Q: What chemical problem does this site on the GIY-YIG domain-containing protein from an Acidobacteriota bacterium pose?

A: It mixes exposed aromatic rings with many charged side chains, mostly positive. A binder has to cover the rings without leaving buried charges unpaired. All structures and outcomes here are computed, not measured.

Q: The target sequence is: MLNSTSETNETRLWTVYLIECQDGTYYCGVCLLERLELRIAEHNSGKGARYTSARYPVKLITSTKGLNKQQAYRLEYRVKKMRRDKKIACLKNYRT

The starting minibinder, 68 residues long, is: SEEEKKELIEKVEKTEERLDGIARDLFNAAKKKAGGGEDAEKVFEAYLKILDFIEESVITLVSIIKSQ

Structure prediction before any mutation:
């Protein structure tokens, strides 16, 4: 019987974040957790995304705890389909 | 050197960002054609597979660089 020994993977942690743009709309994004502050600064300098470059400054509303990449992108997809008033609670529930 | 390893790892991670962006563009284009429902979900699953492949490749490259 072959042992399936996975190497200890250093888990890269991703976050799903929600920002409020200058026009009051929300933008949902994904980035490495350790880069969240830098990513928000990029949005605020107009270098973040095409959507936010026309709508800065932005304000971080909430973000998840660390997730794997697939979990993060699945959550982002789900959040984008939600009504505005449900997005914040959804992401906060993933914090705990 | 350790500095050279750090710089190369940063370049690899920057490349991941670019590849993720290309994958997202492909997903958005395919989703627009698929409309909604089951086909949109299948397109999304394919997109996730592409993202996973990119990440697996980045992890492998970074591991090799660190072992130098």
């Amino acid at each position: 019987m072959l042992n399936s020994t996975s190497e200890t993977n250093e888990t890269r942690l991703w976050t799903v974040y929600l920002i409020e743009c200058q026009d009051g709309t929300y933008y949902c994004g994904v980035c490495l957790l350790e880069r969240l502050e830098l990513r928000i600064a990029e949005h605020n300098s107009g270098k973040g995304a095409r959507y936010t470059s026309a709508r800065y400054p932005v304000k971080l509303i909430t973000s998840t705890k660390g997730l794997n990449k697939q979990q993060a992108y699945r959550l982002e997809y789900r959040v984008k389909k939600m009504r505005r008033d449900k997005k914040i609670a959804c992401l906060k529930n993933y914090r705990t | 050197s350790e500095e050279e390893k750090k710089e190369l790892i940063e370049k690899v991670e920057k490349t991941e960002e670019r590849l993720d962006g290309i994958a997202r563009d492909l997903f958005n284009a395919a989703k627009k054609k698929a409309g909604g429902g089951e086909d949109a979900e299948k397109v999304f699953e394919a997109y996730l597979k592409i993202l996973d492949f990119i990440e697996e490749s980045v992890i492998t490259l970074v591991s090799i660089i660190k072992s130098q």

How do they meet?

A: Through two binder helices. On the first, E16 forms salt bridges with target R12 and K69, D20 pairs with K69, and F27 rests on Y77. On the second, F44, L48 and L51 cover the target helix from K69 to Y77, D52 hydrogen-bonds to target Q70, and E55 and I59 meet target R12. Each candidate modifies the parent sequence, meaning the best design so far.

Q: Predict the direction in which E16R+L48V shifts affinity.

A: Downward; affinity likely drops sharply, and no reliable pose emerges. Arginine puts positive charge where glutamate paired with target R12 and K69, while valine shortens a side chain that lay against target Q70 and R74. Either could be responsible.

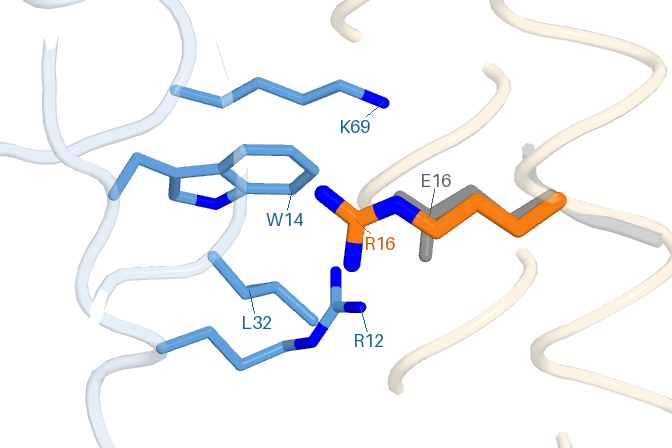
E16R, overlaid on the parent's pose near target R12, W14 and K69, with the old side chain gray, the new one orange and target residues blue. Dashes in these pictures mark polar contacts in a single prediction; only those that persist from model to model count as bonds in the text.

Q: How does L8Q+D52S change affinity?

A: Probably raises it, and this becomes the parent sequence. Serine keeps aspartate's hydrogen bond to target Q70 with a smaller, neutral group, while position 8 has no lasting target contact either way. The contacts leave the gain unexplained.

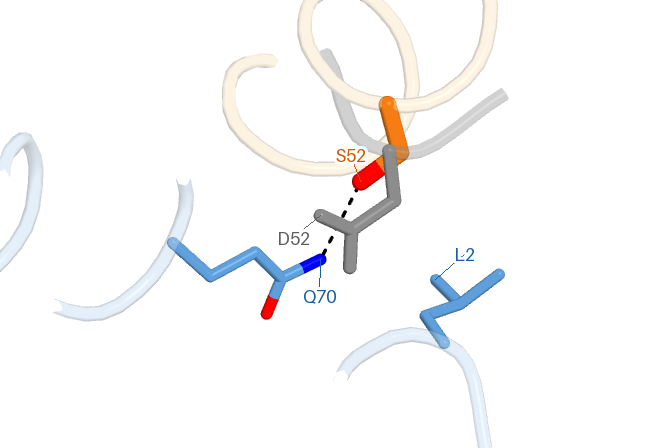
D52S beside target L2 and Q70.

Q: Consider R24L+F44M+S52N. Does it raise, lower or preserve binding?

A: It is predicted to lower it greatly. On the first helix, leucine gives up arginine's salt bridge to target E76. On the second, methionine keeps phenylalanine's contact with target Y77 but not R74, and asparagine touches target Q70 without the hydrogen bond.

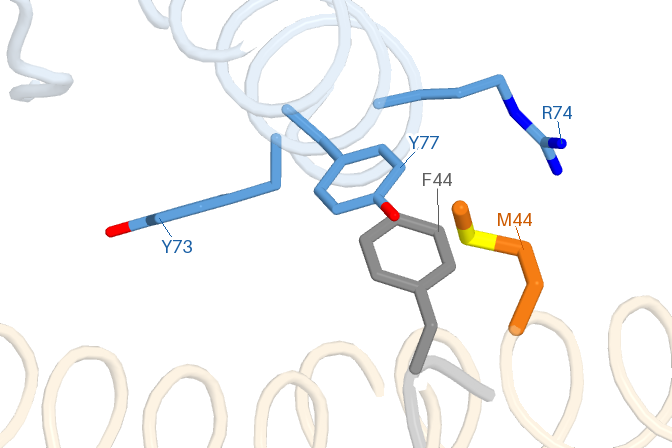
F44M among target Y73, R74 and Y77.

Q: Does E45Y+Y47W improve recognition?

A: No, predicted recognition worsens. Tryptophan lies more fully against target Y73 than tyrosine did, but position 45 trades its salt bridge to target R74 for a glancing contact. The lost charge pair may outweigh the added packing.

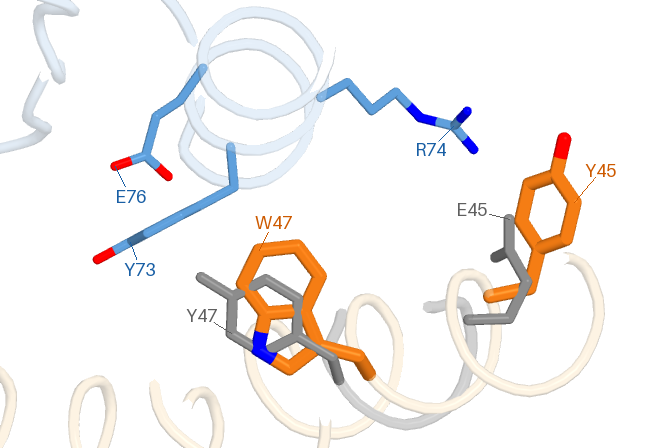
Y47W and E45Y with target Y73, R74 and E76.

Q: Does K14R+E55I help or hurt?

A: It likely hurts badly, leaving no dependable pose. Position 14, near target R39 and E42, stays positive. Isoleucine, however, can supply neither glutamate's salt bridge to target R12 nor its hydrogen bond to W14, making it the likelier cause.

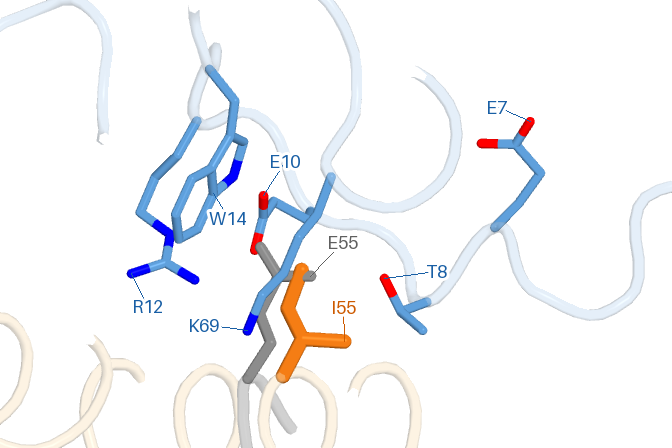
E55I near target R12, W14 and K69.

Q: Tell me if D20E+Y47K compromises binding.

A: Yes, severely in the prediction, with no trustworthy pose. Binder D20 paired with target K69 and hydrogen-bonded to Y73; glutamate keeps the charge but may overreach. Lysine also replaces a ring at the edge of target Y73 with a positive charge.

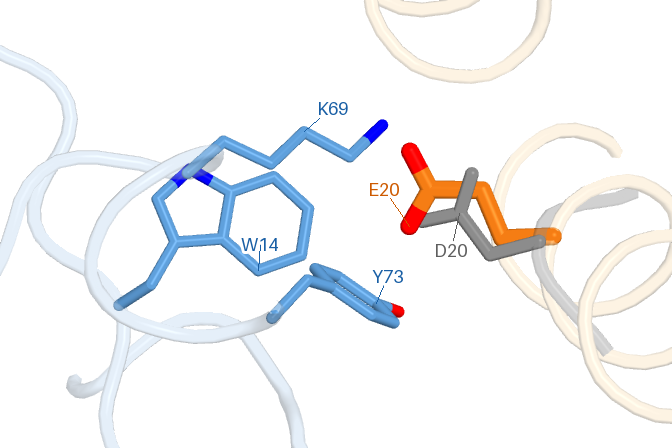
D20E, overlaid on the parent's pose, with target W14, K69 and Y73.

Q: Which way does E55K+E56D shift affinity?

A: Downward; affinity likely drops. Lysine lies against target E10 and K69, losing glutamate's bonds to R12 and W14. Binder I59 also moves from target R12 to E10, and S52 loses its hydrogen bond. Position 56 stays clear of the target, so charge reversal is the probable culprit.

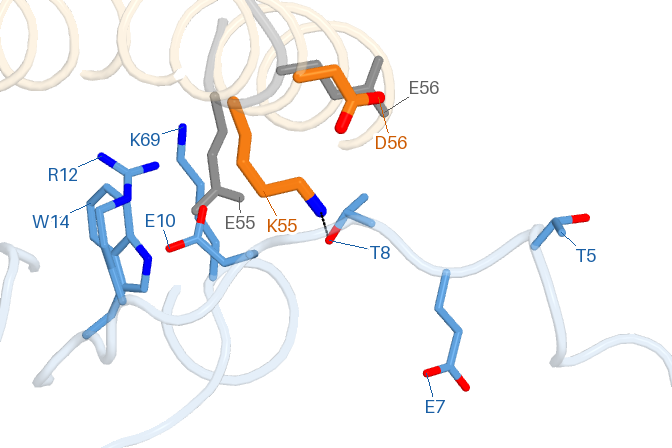
E55K and E56D near target E10, R12, W14 and K69.

Q: How does D20P+E45Y+I59A change affinity?

A: Probably lowers it drastically; the pose is unresolved. The substitutions remove the acids paired with target K69 and R74 and trim the side chain covering R12. Proline may also distort the first helix.

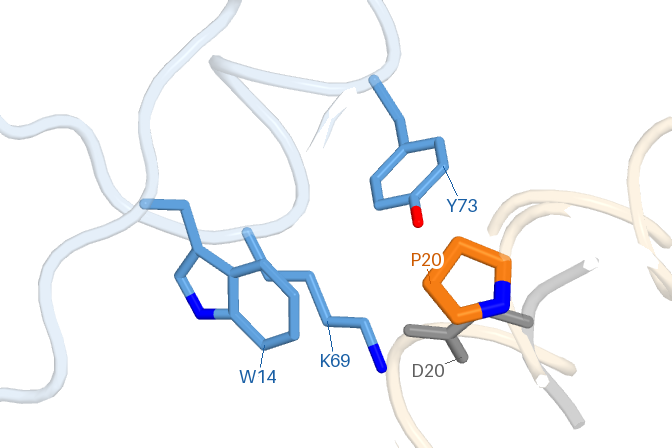
D20P, overlaid on the parent's pose, with target W14, K69 and Y73.

Q: Consider D20L+L51R. What happens to binding?

A: It is expected to fall steeply, with no credible pose. Leucine cannot pair with target K69, and arginine brings bulk and positive charge to where binder L51 nestled against K69 and Y73. Both plausibly disfavor that lysine.

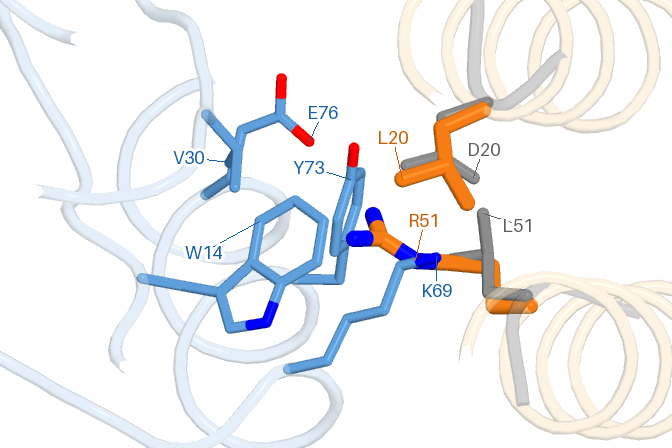
L51R and D20L, overlaid on the parent's pose, near target K69, Y73 and E76.

Q: Does K14E+R24N+E45W improve recognition?

A: No, modelled recognition worsens. Salt bridges to target E42, E76 and R74 disappear, as does binder S52's hydrogen bond. The new glutamate only grazes target R35 and the tryptophan R74, apparently too little to compensate.

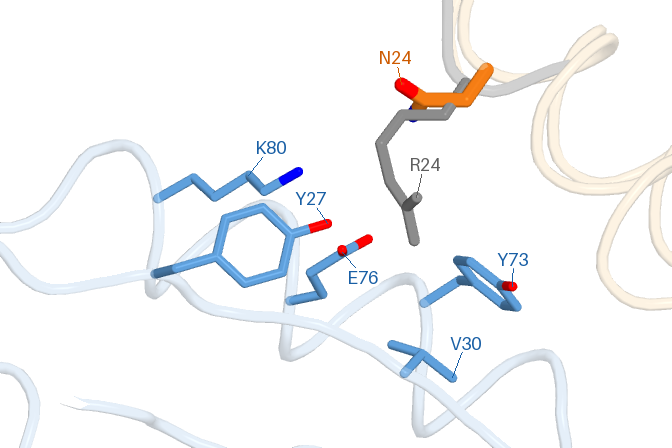
R24N near target Y73, E76 and K80.

Q: Does E17Q+E55D help or hurt?

A: Neither; predicted binding is about the same. Aspartate keeps the salt bridge to target R12 but loses W14. Glutamine replaces a like-charge encounter with target E42 by a hydrogen bond and touches R39, so the effects may cancel. The parent sequence stays.

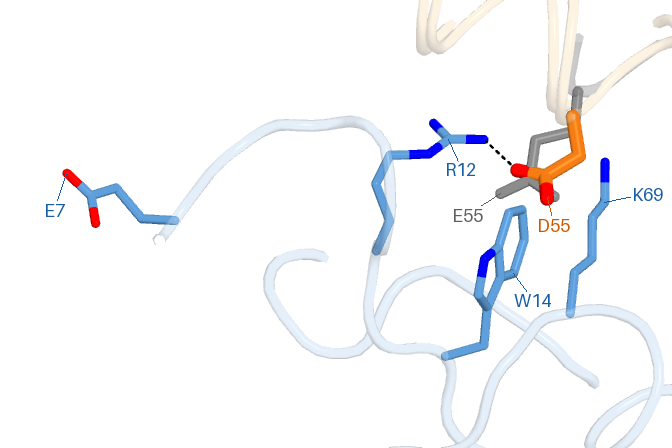
E55D with target R12, W14 and K69.

Q: Tell me if K49R+L51M+S52T compromises binding.

A: Yes, in the model. Position 49 remains off the interface, and methionine keeps leucine's contacts with target K69 and Y73. Threonine loses serine's hydrogen bond to target Q70, a possible cause, although binder E41 gains a salt bridge to target K81.

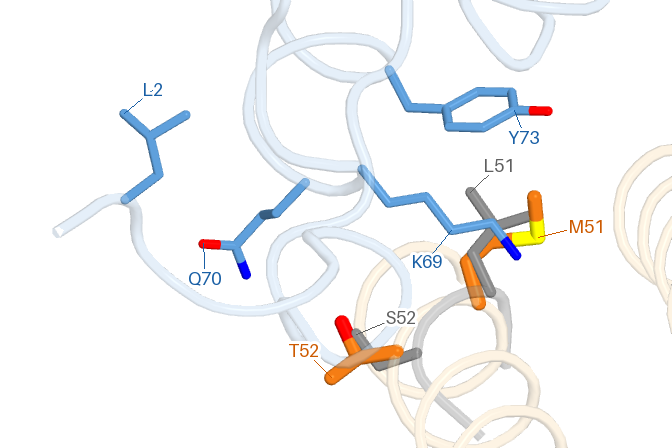
L51M and S52T beside target K69, Q70 and Y73.

Q: Predict how E13Y+L51A+S63K shifts affinity.

A: Upward; affinity likely rises, making this the parent sequence. Alanine retains the packing on target K69 and Y73 and the backbone hydrogen bond to K69, and its smaller size may let binder L48 reach Y73, as it now does. Tyrosine removes an acid near target E34, and lysine brushes target E10. Binder E41 pairs with target K81, while E16 leaves target W14. No substitution earns sole credit.

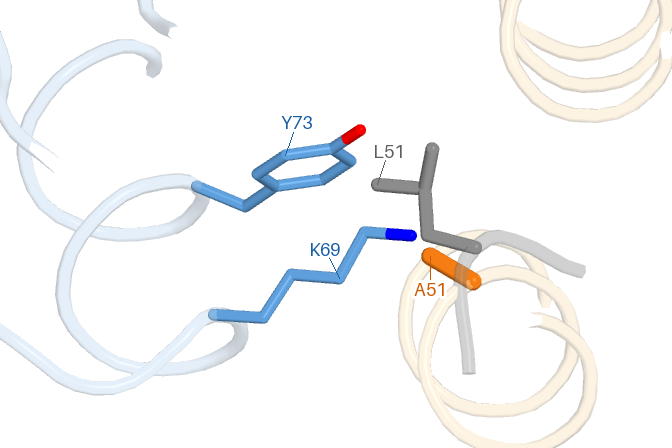
L51A against target K69 and Y73.

Q: How does K31L+E41D+E55D change affinity?

A: Probably lowers it. Position 31 loses a faint contact with target Y77, while D41 keeps the K81 salt bridge and hydrogen-bonds to Y77. D55 loses target R12 and W14, and binder E17 and A51 lose their bonds to target R35 and K69. Aspartate at 55 was tolerated earlier, so its effect seems to depend on context.

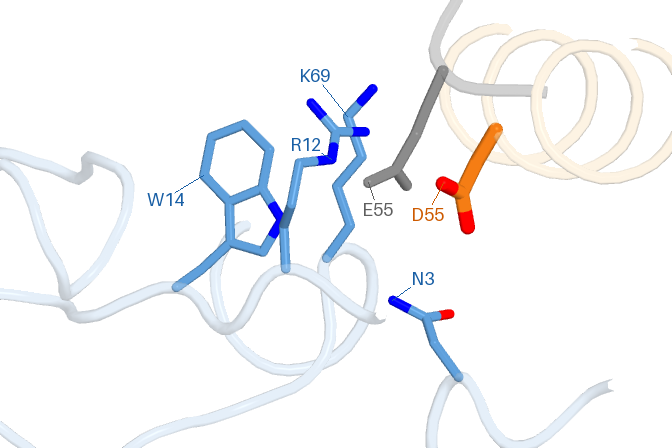
E55D near target R12, W14 and K69.

Q: Consider E17K+E41Q+E45Q. Is binding raised, lowered or preserved?

A: Lowered, by prediction. The original acids paired with target R35, K81 and R74. Now lysine pairs with target E42 but sits near positive R39, Q41 loses contact, and Q45 only hydrogen-bonds to R74. New contacts elsewhere, including binder E10 with target R35, apparently fall short.

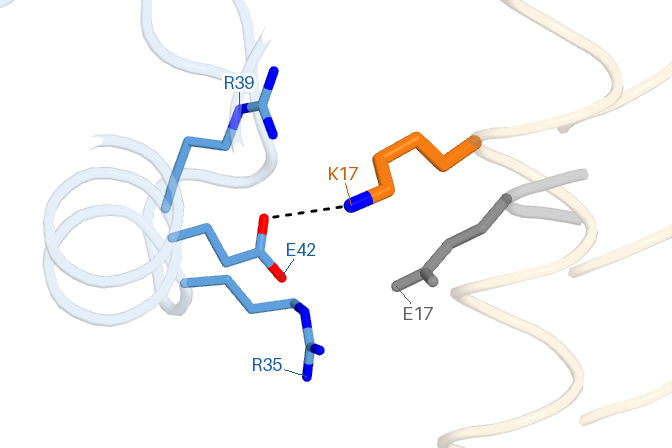
E17K among target R35, R39 and E42.

Q: Does I22E+A51L improve recognition?

A: No, computed recognition worsens. Leucine makes the same contacts as alanine, but binder L48 loses target Y73, consistent with a small residue allowing a closer fit. Position 22 stays off the interface, though glutamate there could destabilize the binder itself.

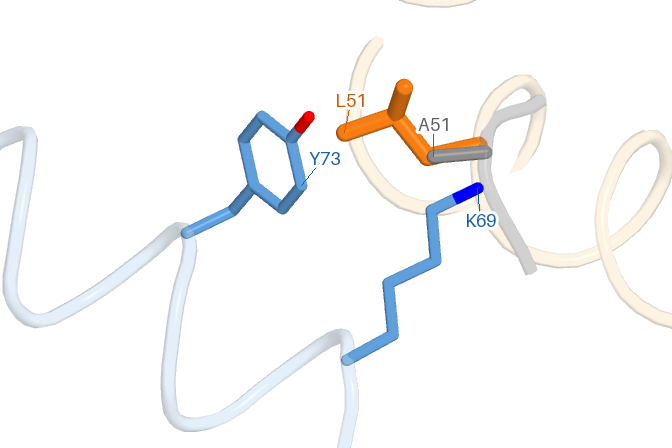
A51L against target K69 and Y73.

Q: Which design is best overall?

A: The one carrying L8Q+E13Y+L51A+D52S+S63K, predicted to bind better than the start through a confidently modelled interface: SEEEKKEQIEKVYKTEERLDGIARDLFNAAKKKAGGGEDAEKVFEAYLKIASFIEESVITLVKIIKSQ

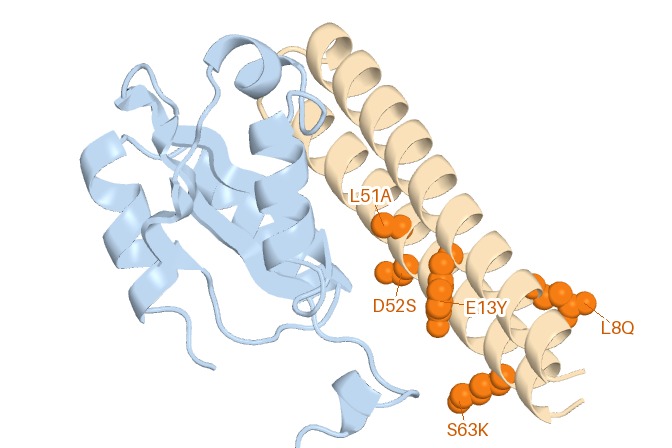
The final complex, with the target pale blue, the binder pale orange and side chains that differ from the start as orange spheres.

Q: What does this target want from a binder?

A: The predictions favor a nonpolar core ringed by matched charges, though substitutions came in groups, so individual roles are inferred. Binder F27, F44, Y47 and L48 cover target Y73, R74 and Y77. Small residues suit the positions beside them: alanine at 51 against target K69 and Y73, and serine at 52 bonding to Q70.

Around that core, binder D20 pairs with target K69, E16 and E55 with R12, E17 with R35, E41 with K81, E45 with R74, and R24 with E76. Glutamate at 55 also reaches target W14, and I59 covers R12. The predictions argue against replacing D20, even with glutamate, removing the charge at 24, 45 or 55, placing positive residues at 16 or 51, and enlarging 51 or 52.